Engineer: The target is a DUF3168 domain-containing protein from Chloroflexota.

Target sequence: MFRSALTALSNLSVSGVSVNYDIDTVPDIIHRGQLPALLVLPIEPQPAGEGFEVIGFADGIKTMTYTVTHLLLVAPSAAGNGVKSHLPDLIDLIDNYFMALAASVTLGGALMEPARVHVEPGVFTYGETDYIGCAFRHVWMVQI

Starting minibinder: MEIIKAGENMLELEFPREDVSFREALRVAARLRGLDDDDDLEDILFSSVVEYEAEGDKVTLTIYFLN

Modelled complex:
């Protein structure tokens, strides 16, 4: 179930994105020709009340909530005329991301419920380079 | 597109799933805050947190203003 959701996330077809890396293939260095890129980052369990919620122990069914970050990197923040020159492209890519999610509401059935996604645009350091991008923080409910 | 809730700190918009538009959501948010050109969309983007939630044939975008 959980690996299927990670795979489905890496298979999202987002218009304008050159590569969508899965968690197993994220490179140490992203070359300019690979941008804009999506990266599936390591999973962090949520604390009780914010994500780690065990439901149904009495009936043997367990439900867990995880936060998974899908990081969009658009361009190095120093490229072009700085951060502001990349914002129109970022908005377009976020729009395209939402359209891809709307087409795959439960990630092809890998999720028990449609994901809730917190959208956090900003500047992100990957390796030694700062990038303009967006963190899409998925809150997944999965059955274990 | 429907405005489900609009307040001082937030805007909740509902879209048909096939018509979801982040750009339109930003434009509505900008108008609510008295900003009315495309350059202001970028200001909303960096001063807000957005939640995406699908339910049936609808997508809800909720924009929380941080300033």

Analyst: However plausible, the structures and binding effects here are all computed, not measured.

Engineer: Binder F22, in helix 1, rests against target I91, I94, D95 and F98. Binder Y52, in strand 3, touches target F98 and L101 and hydrogen-bonds to the backbones of A102 and V117. Is predicted binding preserved in F22L/Y52D?

Analyst: No, predicted binding falls sharply, and the mutant cannot be placed reliably. Shrinking one aromatic and swapping another for a charge probably undermines the hydrophobic interface, though their effects cannot be separated. We keep the starting design.

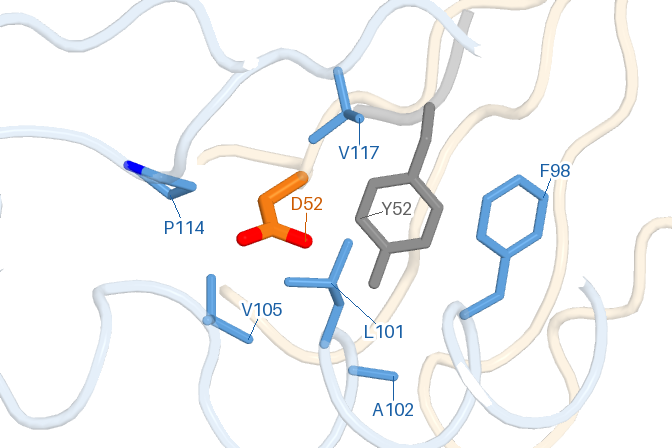
Y52D, laid onto the earlier design's pose near target F98, L101 and V117, with the old side chain gray, the new one orange and target residues blue. These views use one predicted model apiece and draw its polar contacts as dashes; the discussion ignores those that don't recur across predictions.

Engineer: Binder loop residue R17 touches target V105 and A102, hydrogen-bonding to the latter's backbone. How does R17G compare with the working design?

Analyst: Predicted affinity matches closely. Glycine only grazes A102, so the arginine's contacts seem dispensable here. R17 stays, since a tie leaves the working design in place.

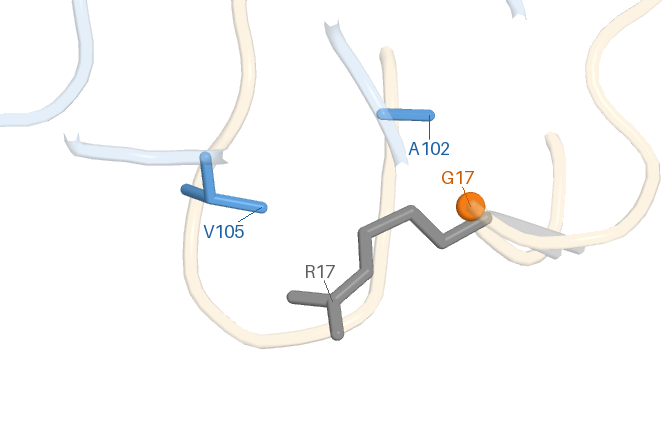
R17G beside target A102 and V105.

Engineer: Binder V20, also in a loop, lies against target F98 and M99. Would V20L be expected to raise or lower binding?

Analyst: Neither, by prediction. Leucine loses M99 but still covers F98, which may be enough. V20 stays.

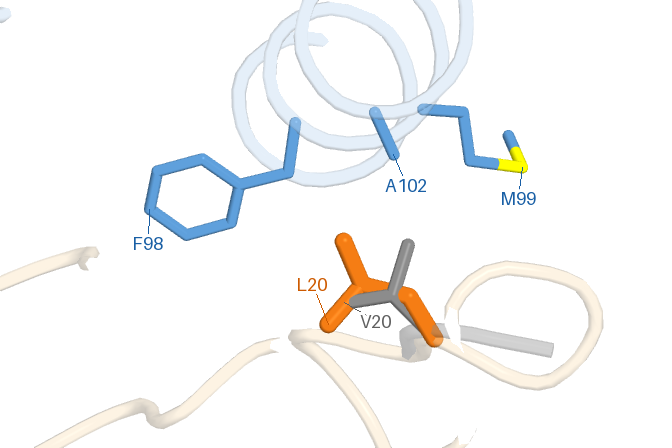
V20L with target F98, M99 and A102.

Engineer: Binder E42, in helix 2, leans on target L87. Is E42D deleterious?

Analyst: No, it is predicted to be neutral and is not adopted. Aspartate keeps L87 and adds a salt bridge to target K84, but such pairs often earn little when competing with water.

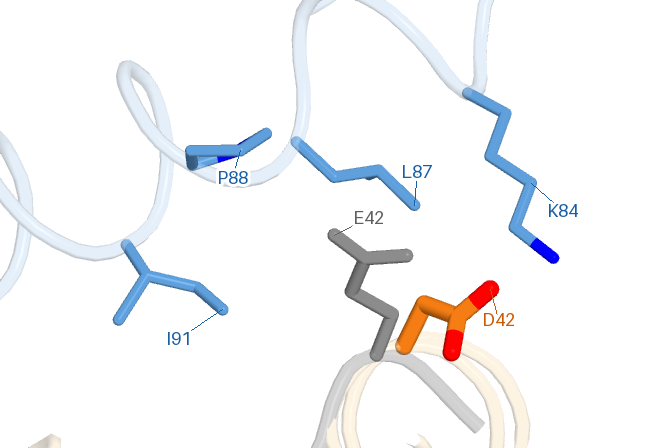
E42D near target K84 and L87.

Engineer: Binder F22 sits on the target helix from I91 to F98, and its neighbor R23 forms a salt bridge with target D92. Does modelled binding survive F22D/R23Q?

Analyst: No, it is predicted to drop heavily, with no dependable binding arrangement, so the pair is discarded. Aspartate would put a negative charge among hydrophobic residues and near target D95, while glutamine cannot form the salt bridge. Either could contribute.

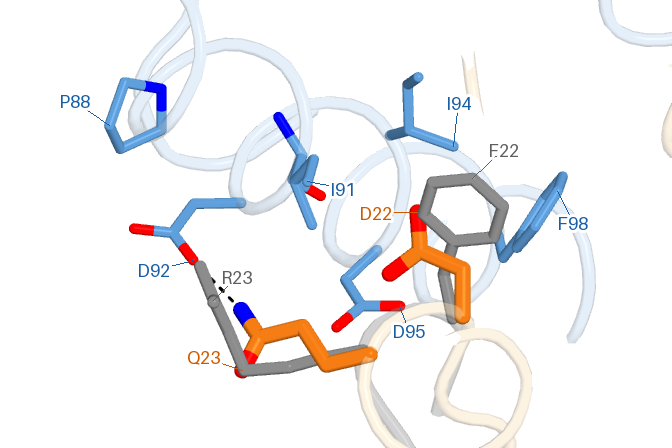
F22D/R23Q with target I91, D92, I94, D95 and F98.

Engineer: In binder strand 3, V49 brushes target V119, while Y52 contacts F98, L101 and V117 and hydrogen-bonds to A102. How does V49T/Y52F compare?

Analyst: It outperforms the working design in the predictions and replaces it. T49 only skims target V119 and E120. F52 gives up the bond to A102 but nestles against it, keeping the other contacts and the backbone pairing with V117. Binder F46 also gains target L90, and binder V50 gains F98. This greasy site may prefer a ring without a hydroxyl, but neither change is isolated.

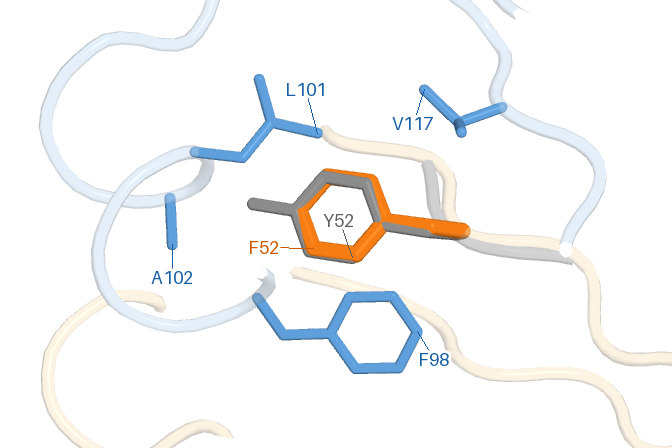
Y52F among target F98, L101, A102 and V117.

Engineer: Binder E51, on the same strand, lies against target H118. Is E51D predicted to raise or lower binding?

Analyst: It is expected to leave binding unchanged. Aspartate hydrogen-bonds to H118, while binder V50 loses its packing with target V119, so gains and losses may cancel. E51 stays.

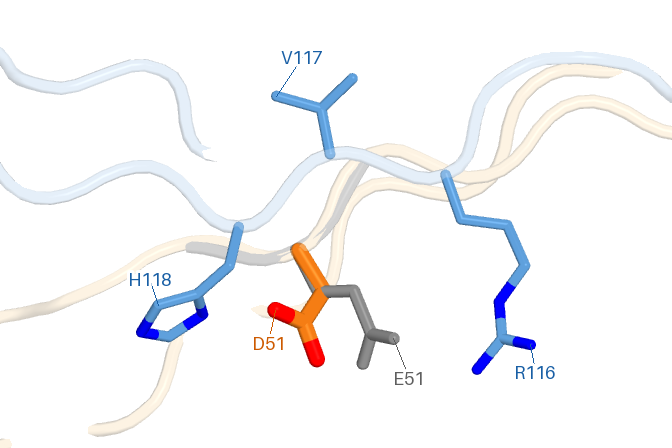
E51D beside target R116, V117 and H118.

Engineer: Binder L45, in helix 2, meets target L90, I91 and P121. Is L45Y harmful?

Analyst: Yes, it is predicted to weaken binding, so it is dropped. Tyrosine reaches L87 and I94 but loses I91, and binder F46 loses target L90 and G122. The rigid ring may crowd its neighbor.

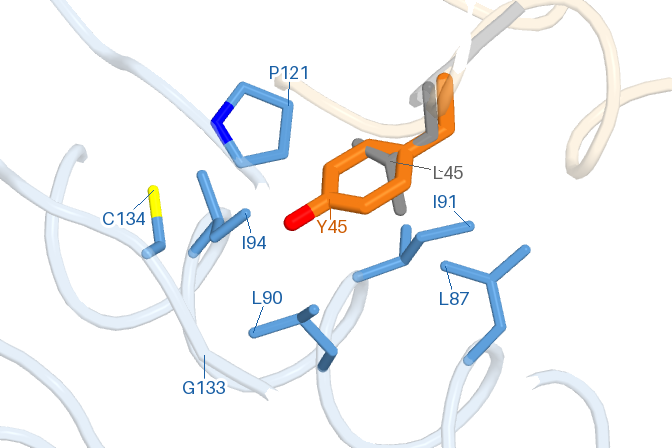
L45Y with target L87, L90, I91, I94 and P121.

Engineer: That neighbor, binder F46, touches target V83, L87, L90 and G122. Is computed binding preserved in F46M?

Analyst: Preserved and improved, by prediction, making this the working design. Methionine keeps L87 and G122, gives up V83 and L90, and reaches I132. Binder D43 gains a salt bridge to target K84, though binder F22 loses I91. A flexible chain may follow this surface better than a flat ring.

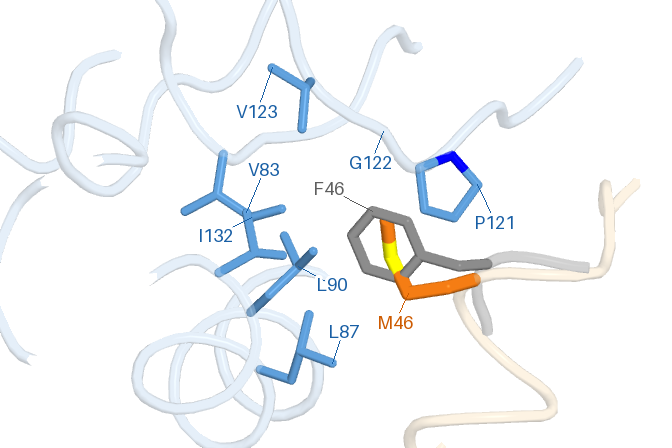
F46M with target V83, L87, L90, G122 and I132.

Engineer: Binder R17 bonds to target A102 and touches V105, and binder E42 now rests on target L87 and P88. How does R17V/E42D measure up?

Analyst: Its predicted affinity falls short, so both originals stay. Valine scarcely reaches A102, and aspartate keeps only L87, with no bridge to K84. Yet R17G and E42D were each neutral earlier, so lost contacts are an incomplete explanation. Valine itself, the combination or the altered background could matter.

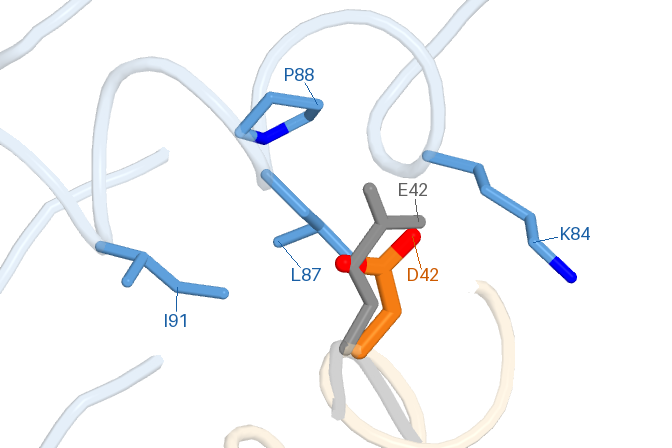
E42D near target K84, L87 and P88.

Engineer: Binder L41, in helix 2, makes glancing contact with target I91. Which way would L41I be expected to move binding?

Analyst: Neither way, according to the prediction. Isoleucine sits more firmly against I91, but the bridge from binder D43 to target K84 disappears, perhaps offsetting that. L41 stays.

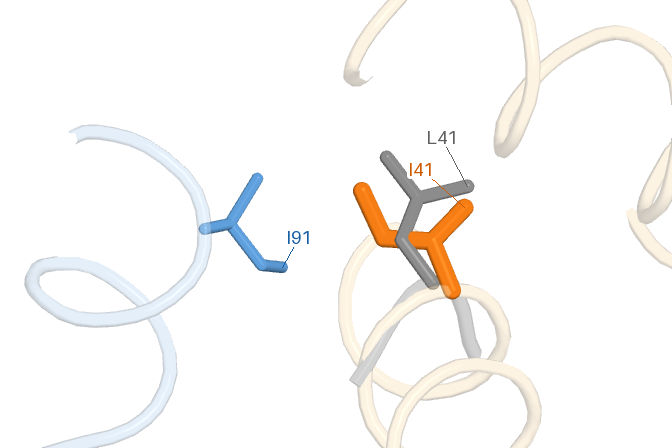
L41I beside target I91.

Engineer: Binder E53, in strand 3, lies along target R116 and forms a salt bridge with it. Is E53D deleterious?

Analyst: No, the prediction is neutral. The shorter acid keeps the bridge, suggesting that its length matters little. E53 stays.

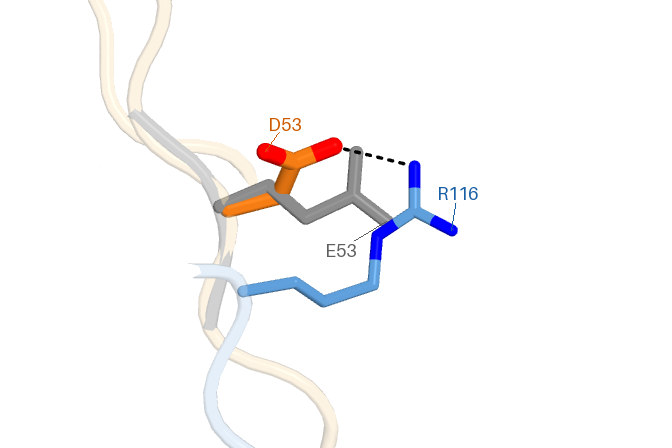
E53D beside target R116.

Engineer: Binder F52 fits among target F98, L101, A102 and V117. Does F52L preserve modelled binding?

Analyst: No, predicted binding is greatly reduced, and F52 stays. Leucine retains F98 and the pairing with V117 but loses L101 and A102. Even a new backbone hydrogen bond from binder A54 to target A115 does not compensate. The site apparently needs a ring's breadth as well as hydrophobicity.

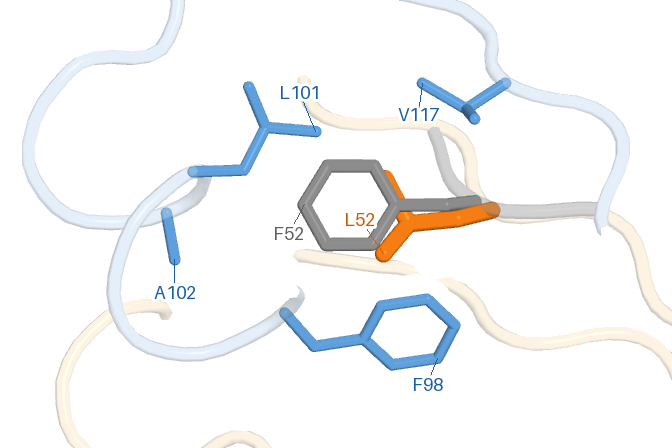
F52L among target F98, L101, A102 and V117.

Engineer: Binder L45 still contacts target L90, I91 and P121. How does L45M compare?

Analyst: It comes out ahead in predicted affinity and becomes the working design. Methionine keeps those partners and adds L87, and binder F22 regains I91, although the D43 bridge to target K84 goes. Tyrosine reached L87 too, so the advantage probably lies in doing so with a slim, flexible chain that retains I91.

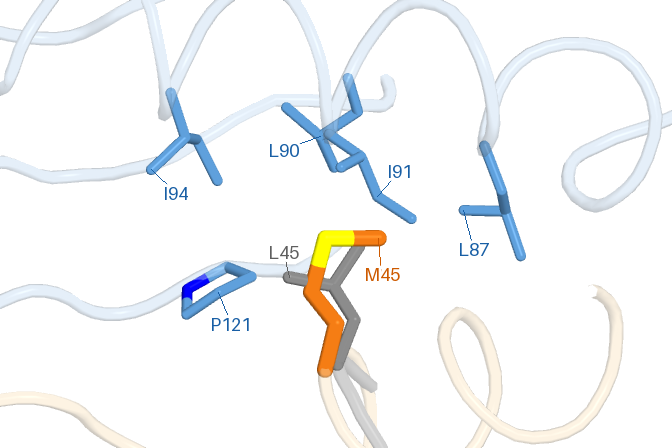
L45M with target L87, L90, I91 and P121.

Engineer: Binder R17 contacts target A102 and V105, and binder L61, in strand 4, touches target F98. Would R17K/L61I be expected to raise or lower binding?

Analyst: It is predicted to lower it, so neither change is kept. Lysine loses V105 and the hydrogen bond to A102. Isoleucine still meets F98, but binder V50 loses it, and binder A54 loses target P114. Since glycine was tolerated at 17, altered packing around I61 is a plausible cause, though unproven.

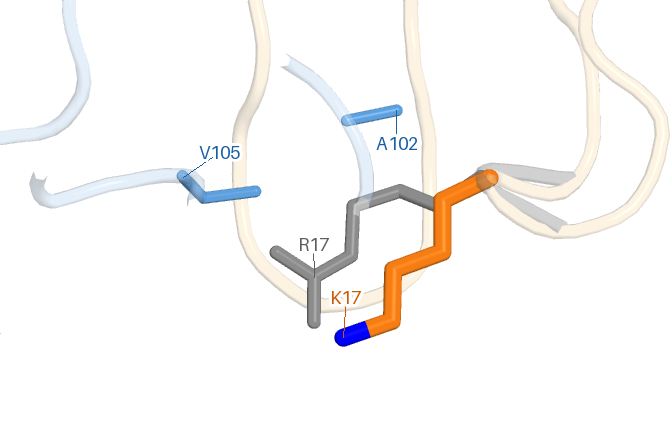
R17K beside target A102 and V105.

Engineer: Binder V59, also in strand 4, just reaches target A102. Does V59I hurt predicted binding?

Analyst: No, it is expected to be neutral. The extra carbon makes fuller contact with A102, apparently too small a gain to matter. V59 stays.

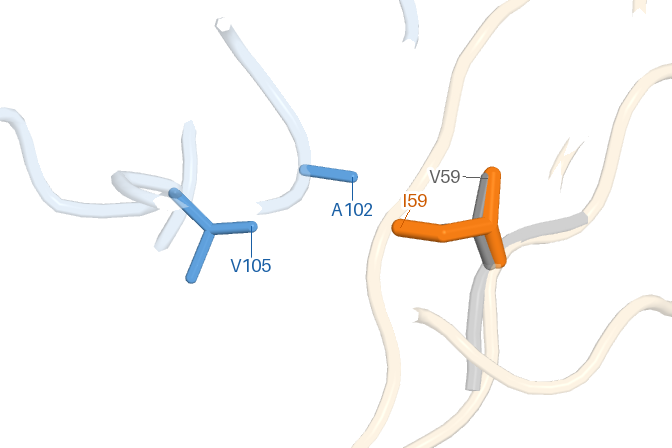
V59I near target A102 and V105.

Engineer: In the current design, binder E51 forms a salt bridge with target R116. Is computed binding preserved with E51D here?

Analyst: Yes, essentially preserved in the prediction, and E51 stays. Aspartate trades that bridge for a hydrogen bond to H118, suggesting that either polar partner will do.

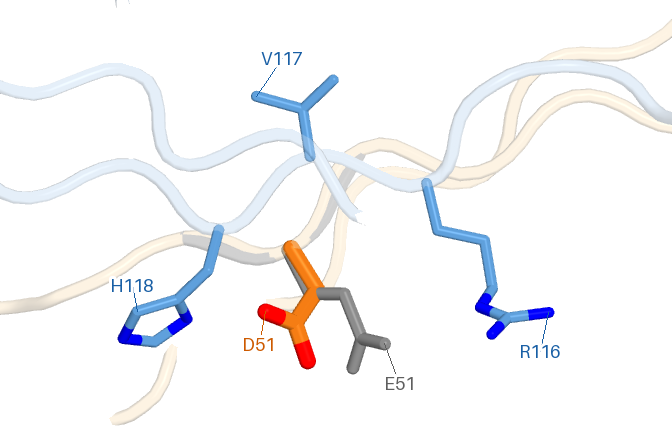
E51D with target R116, V117 and H118.

Engineer: Which design is best overall?

Analyst: The one carrying L45M/F46M/V49T/Y52F, which is predicted to bind far better than the start, with a confidently modelled interface.

Final sequence: MEIIKAGENMLELEFPREDVSFREALRVAARLRGLDDDDDLEDIMMSSTVEFEAEGDKVTLTIYFLN

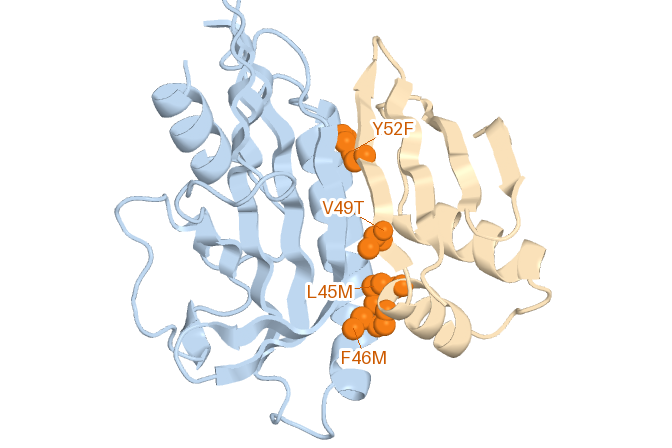
The final complex, with the target pale blue, the binder pale orange and side chains that differ from the start as orange spheres.

Engineer: What does this target want from a binder?

Analyst: The predictions favor hydrophobic coverage of its helical face from L87 to A102, with binder positions 50 and 52 pairing through their backbones with target V119 and V117. They favor an aromatic at binder 52, where phenylalanine far outdoes leucine, and flexible methionines at 45 and 46, around target L87, P121 and G122. Keeping F22 against target I94 and F98 also looks prudent, though it is only ever changed alongside another residue.

The binder's acids at 42, 51 and 53 each tolerate shortening alone, and small aliphatic swaps at 20, 41 and 59 gain nothing. The predictions argue against tyrosine at 45, a smaller side chain at 52 and, less certainly, negative charge at 22 or 52. Here, hydrophobic fit appears to count for more than extra salt bridges.